# Side-chain replacements in a minibinder for a ChrR-like cupin

The target was a ChrR-like cupin domain-containing protein from Alphaproteobacteria.

Target sequence: MTETYRFDDRTIAWKPFAGFEGLYYHLLSVDHDAQVVDMLMKFDPHAECVPHRHVGPTKTLVLQGEHSLYDPVPDHGPANTTRRASGFGANRGDETHIEGGGADGAIILLMMTARDGVVYEILGADGGVERRITLDDFQRGLEKQQRDGRTRQRVQQ

Starting binder: MIDVKDFEGATKEEIIEQMLDFAVRRPTPKDSPYLKELEKLGLLEYIIELAEKVYEEYQKEQEEKKQ

In silico complex, binder last:
Amino acid sequence: MTETYRFDDRTIAWKPFAGFEGLYYHLLSVDHDAQVVDMLMKFDPHAECVPHRHVGPTKTLVLQGEHSLYDPVPDHGPANTTRRASGFGANRGDETHIEGGGADGAIILLMMTARDGVVYEILGADGGVERRITLDDFQRGLEKQQRDGRTRQRVQQ
Amino acid sequence: MIDVKDFEGATKEEIIEQMLDFAVRRPTPKDSPYLKELEKLGLLEYIIELAEKVYEEYQKEQEEKKQ
């Protein structure tokens, strides 16, 4: 007998990924000494990220739903890897893919390790690097997330 | 599901520790914002319960293979 693992995520203050429909994040920490970003990500049903390359070691624990990895091309085929809740994956870095949510979406816990401050690279249609996302970018994101949380609390009082 | 290769031969405590090390006990300080945020969200308890159920399901599957 298989049980579905679920939790109520309404208490999580999700931030939308700018420019990506159906993708949300909640930052947990940015550690410049360890070169690590920890965050939660939420995928709406069938939502996908753009092709990207993780620079350093990356770990993923699926907390809810179904999380899939695809070839990093615009018209990718079926998933190379699919993990349901409790699924745990790790890679040493230098991994390029598209990530997506299944029919019920996904919520994952994600740890990404930077190298020289770079966490991941967004790839263009030719496979070239279009943008590097850094620890400083994530730090600014965390500070904005914290500011927005304080503003919500004041307004609701 | 947990990937069976990640946990083959592991005890229940080892599976829980591996998931906790990943989710909670990284090289960051234990009282860091990471741990506080996980506790605030209730995810620490959720991860522990998830690990225990996955271990139980894995042991049941291994016993069925022996029969």
């Amino acid at each position: 007998m298989t049980e579905t693992y679920r939790f109520d995520d309404r208490t999580i203050a999700w931030k939308p990924f700018a420019g990506f429909e159906g993708l949300y994040y909640h930052l947990l920490s940015v550690d410049h000494d360890a070169q690590v970003v920890d965050m939660l990500m939420k995928f709406d049903p069938h939502a996908e990220c753009v092709p990207h390359r993780h620079v350093g070691p990356t770990k993923t624990l699926v907390l809810q739903g179904e999380h899939s990895l695809y070839d990093p091309v615009p018209d990718h085929g079926p998933a190379n890897t699919t993990r349901r809740a409790s699924g745990f994956g790790a890679n040493r870095g230098d991994e390029t893919h598209i990530e997506g949510g299944g029919a019920d979406g996904a919520i994952i816990l994600l740890m990404m390790t930077a190298r020289d401050g770079v966490v991941y690279e967004i790839l263009g249609a030719d496979g070239g690097v279009e943008r590097r996302i850094t620890l400083d970018d994530f730090q600014r994101g965390l500070e904005k997330q914290q500011r927005d949380g304080r503003t919500r609390q004041r307004v609701q009082q | 599901m947990i990937d069976v290769k990640d946990f083959e031969g592991a005890t229940k405590e080892e599976i829980i520790e591996q998931m906790l090390d990943f989710a909670v006990r990284r090289p960051t300080p234990k009282d860091s914002p990471y741990l506080k945020e996980l506790e605030k969200l209730g995810l620490l308890e959720y991860i522990i319960e998830l690990a225990e159920k996955v271990y139980e399901e894995y042991q049941k599957e291994q016993e069925e293979k022996k029969q």

All structures and effects described here came from computational prediction, and none was measured.

## 1. T28->L + Y34->R + L41->A

This variant was predicted to destabilize the complex relative to the starting design. Binder Y34 had rested against target L28 and D38, and binder L41 against target I12, while T28 had no lasting partner. The variant could not be placed reliably on the target, so its contacts offered no explanation.

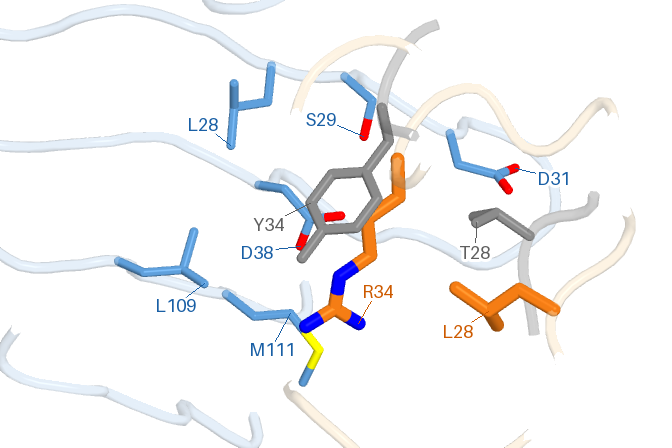
Y34->R and T28->L near target L28, S29 and D38, with old side chains gray, new ones orange and target residues blue. Here and below, any dashes link polar atoms that lie close in one sampled model; the text goes by what most predictions agree on, which may be fewer bonds.

## 2. R26->I + Y34->L

Predicted stability was essentially unchanged by this pair. Binder R26 had formed a salt bridge with target D38 and lain against M111, but isoleucine made no persistent contact. Leucine at 34 kept the tyrosine's packing partners. A new contact between binder I47 and target L61 may have offset the loss.

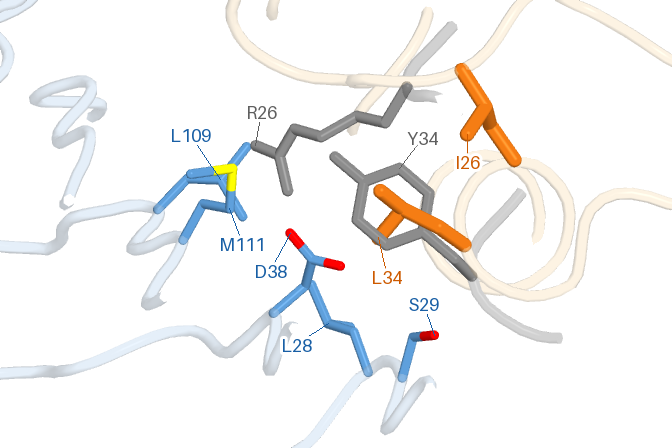
Y34->L and R26->I beside target L28, D38 and M111.

## 3. Y34->W + K53->L

These replacements were predicted neither to stabilize nor to destabilize the complex appreciably. Tryptophan added target S29 to the tyrosine's contacts, and leucine leaned on target Y5 as lysine had. The starting design remained the running best.

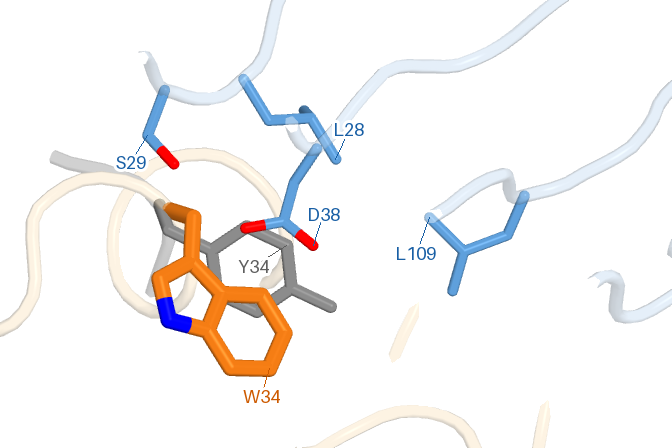
Y34->W near target L28, S29 and D38.

## 4. E37->P + L41->M

Destabilization was predicted for this variant. Methionine reached target L28 as well as I12, but proline gave up the glutamate's hydrogen bond to target H26 and its packing on L28. Proline may also have disturbed the second helix. Binder R26 lost its salt bridge and came near the like-charged target K59.

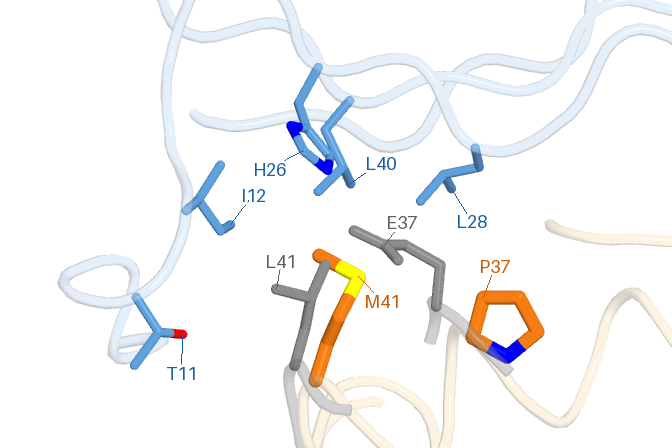
L41->M and E37->P near target I12, H26 and L28.

## 5. M19->I + K53->M

The pair had no clear predicted effect on stability. Binder M19 had packed against target L61, whereas isoleucine only grazed target F88, although binder I47 picked up L61. Methionine at 53 stayed against target Y5, suggesting that a hydrocarbon stretch sufficed there.

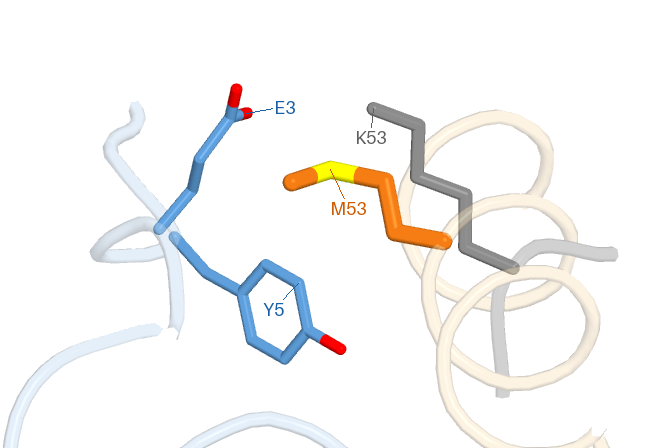
K53->M beside target E3 and Y5.

## 6. Y34->R

This single replacement was predicted to stabilize the complex and became the running best. Arginine preserved the packing on target L28 and D38 and added a salt bridge to D38. Its long stem and positive tip probably suited a site where a nonpolar and an acidic residue lie together. The failure to place variant 1 was therefore not due to R34 alone.

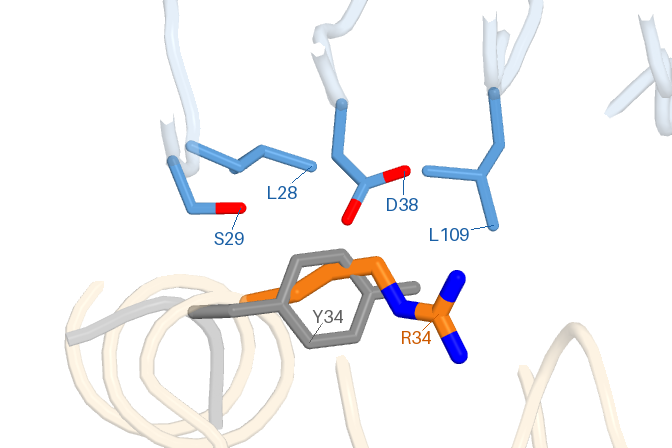
Y34->R near target L28, S29 and D38.

## 7. M19->V + R34->L + L41->I

Together, these were predicted to destabilize the complex. Leucine at 34 could not keep the salt bridge to target D38, and valine at 19 left target L61 and only brushed F88. Isoleucine at 41 retained the leucine's contacts. The binder also shifted, breaking salt bridges to target R83 and R92, so the cost could not be assigned to one replacement.

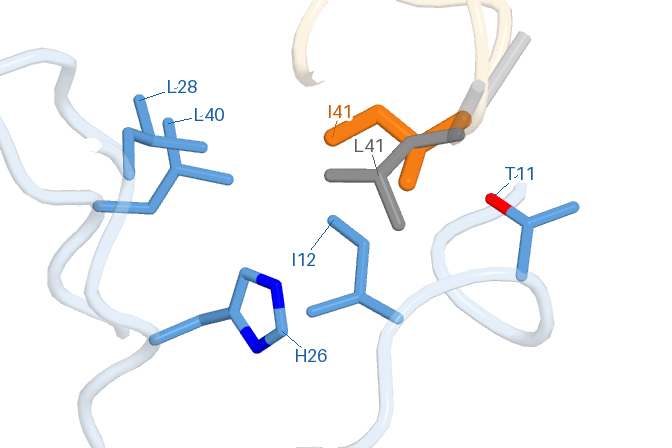
L41->I near target T11, I12 and L28.

## 8. A23->W

The complex was predicted to be less stable with this replacement. Alanine, in the first helix, had scarcely reached target L61, while tryptophan packed against L61, F88 and L109. However, binder F22 lost L61 and L109, and binder L50 lost L61. In this setting the large ring apparently displaced its neighbors.

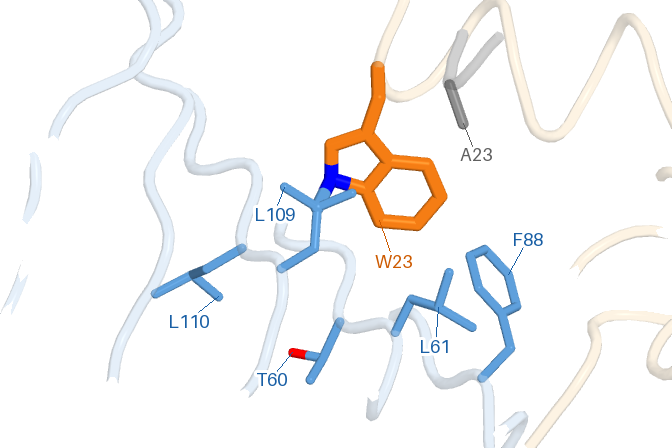
A23->W near target L61, F88 and L109, with the old binder laid onto the new pose.

## 9. F22->W

Tryptophan here was predicted to destabilize the complex. Binder F22 had contacted K59, L61, F88, L109 and M111 on the target's strands. The larger ring gained T60 but lost L109 and M111, suggesting a poorer fit to this largely hydrophobic patch.

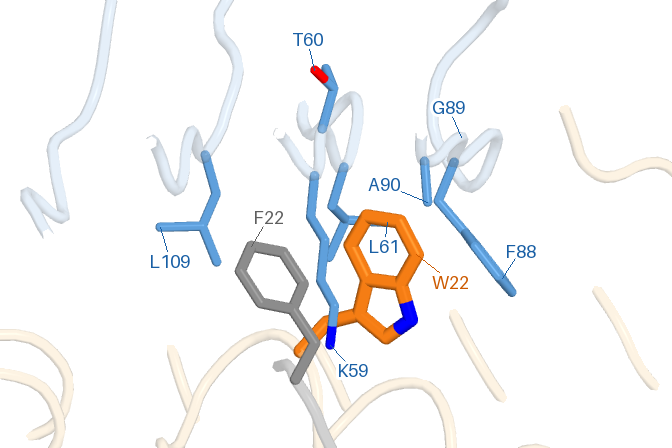
F22->W among target K59, T60, L61, F88 and L109.

## 10. F22->V + L41->I

A less stable complex was predicted for this pair. Valine kept most of the phenylalanine's partners but lost target M111, and isoleucine kept the contacts at 41. The binder shifted, and its F7 left target F88 and A90. With only alanine at 23, valine may have covered the patch too thinly.

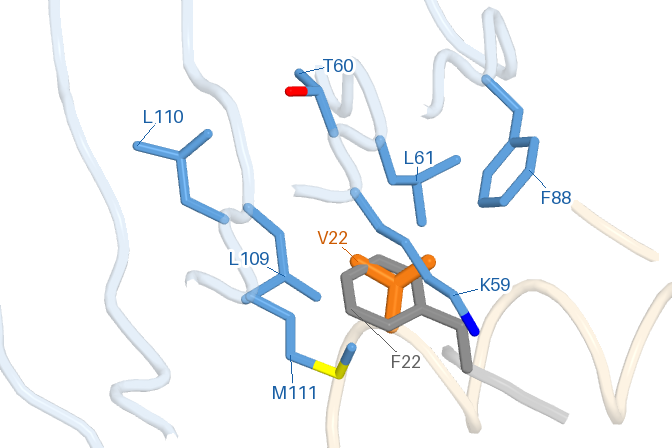
F22->V near target L61, F88, L109 and M111.

## 11. V54->N

This replacement was predicted to destabilize the complex. Valine, in the third helix, had only skimmed target S86, whereas asparagine hydrogen-bonded to its side chain and backbone. Binder F22 and L50 both lost target L61, and the salt bridge from binder E8 to target R92 disappeared. The new bonds apparently did not repay those losses.

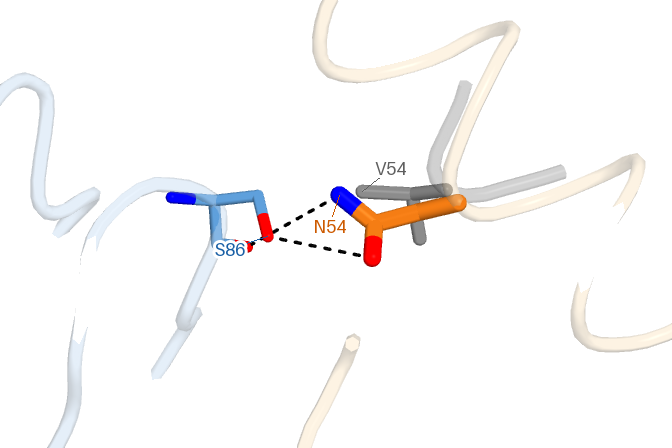
V54->N beside target S86.

## 12. M19->F + A23->W + L41->I

Stabilization was predicted, and all three replacements entered the running best. The binder shifted, and W23 now spanned target K59, T60, L61, F88, L109 and M111. Unlike methionine, F19 had no regular target contact, while I41 kept target I12 but lost a backbone hydrogen bond to T11. Since A23->W alone had been unfavorable, its companions perhaps allowed the ring to seat differently.

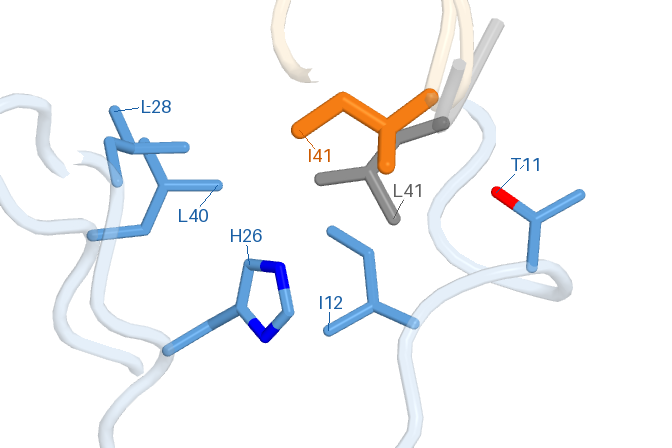
L41->I near target T11, I12 and L28.

## 13. L50->H

Histidine was predicted to destabilize the complex severely. It kept the leucine's packing on target Y5, L61 and S86 and added a backbone hydrogen bond with Y5. However, binder K53 and E57 lost their hydrogen bonds to target T4 and Y5, and binder R26 lost its salt bridge. A rigid, polar ring probably suited this mostly nonpolar site poorly.

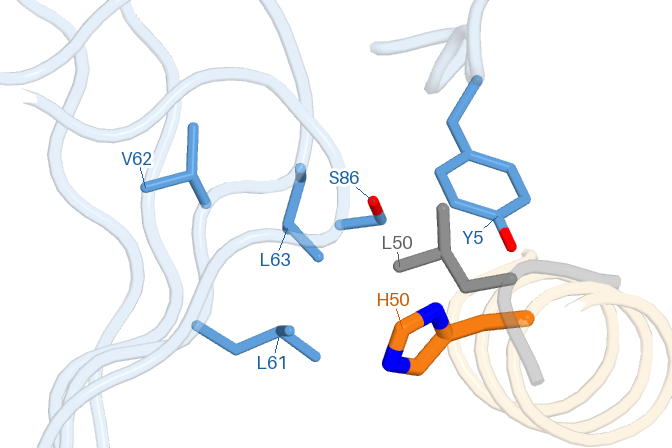
L50->H among target Y5, L61 and S86.

## 14. W23->V + R26->L + Y46->A

A large destabilization was predicted for this variant. Valine retained only target L109 from the tryptophan's broad footprint, and leucine lost the salt bridge to target D38. Alanine gave up the tyrosine's packing on target R6 and L63 and its hydrogen bond to the L63 backbone. The binder shifted, and the individual costs could not be separated.

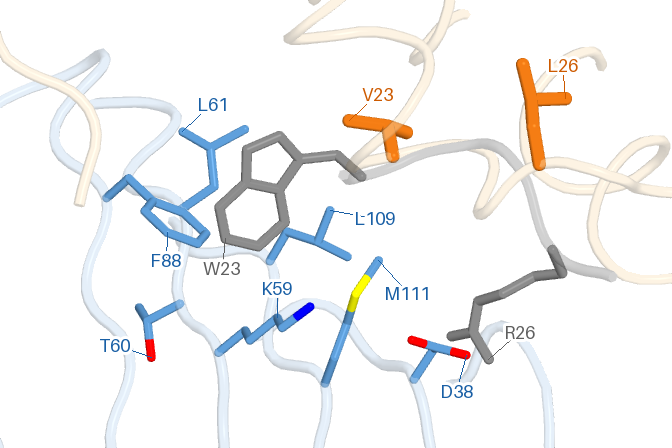
W23->V and R26->L near target D38, L61, F88 and L109.

## 15. E45->K + L50->M

This pair was predicted to stabilize the complex and was carried forward. Methionine kept the leucine's contacts and also reached target L63, plausibly because its flexible, nonpolar chain could follow the surface. Neither residue at 45 engaged the target consistently, though the charge reversal may have contributed.

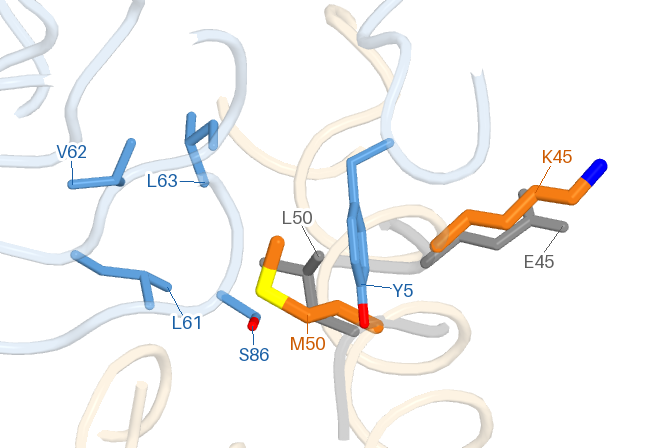
L50->M and E45->K, with target Y5, L61, L63 and S86.

## 16. Q18->M + F22->V

These replacements were predicted to stabilize the complex, giving a new running best. Neither residue at 18 had a lasting target contact. Binder F22 had by now been left with only target K59, and valine lightly touched K59 and M111, while binder M1 gained K59 and A90. In contrast to variant 10, W23 already covered the hydrophobic patch, which may have made the phenyl ring dispensable.

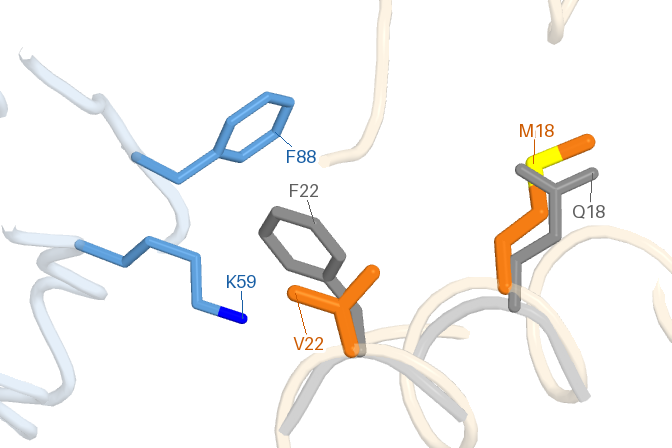
F22->V and Q18->M, with target K59 and F88.

## What the target favors

Variant 16 was the best overall, with a confidently modelled interface and far greater predicted stability than the start. It carried Q18->M + M19->F + F22->V + A23->W + Y34->R + L41->I + E45->K + L50->M.

Final binder: MIDVKDFEGATKEEIIEMFLDVWVRRPTPKDSPRLKELEKIGLLKYIIEMAEKVYEEYQKEQEEKKQ

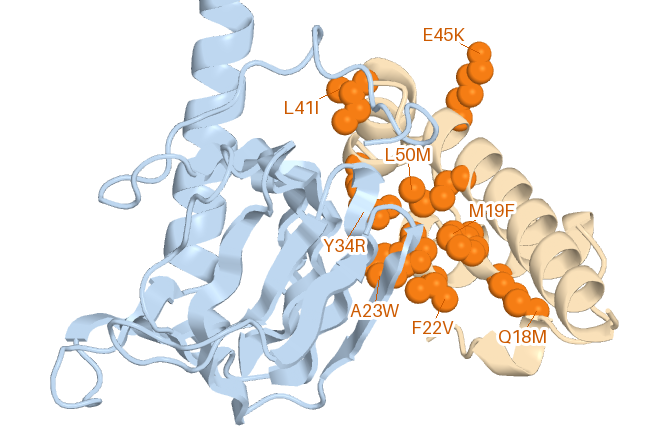
The final complex, with the target pale blue, the binder pale orange and side chains that differ from the start as orange spheres.

The predictions favored a large aromatic side chain over target L61, F88, L109 and M111, supplied first by binder F22 and later by W23, which helped only alongside other replacements. They favored arginine at binder position 34, joining R26 at target D38, and a flexible nonpolar residue at 50 against target Y5, L61 and L63.

The best design also kept binder Y46 against target F7 and L63, aliphatic side chains at 38, 41 and 43, and hydrogen bonds from binder E37, K53 and E57 to target H26, T4 and Y5.

The predictions argued against histidine at 50, tryptophan at 22 and asparagine at 54, each of which gained a local contact while others were lost. Proline at 37 and the joint removal of W23, R26 and Y46 were also disfavored, although proline was never tried alone.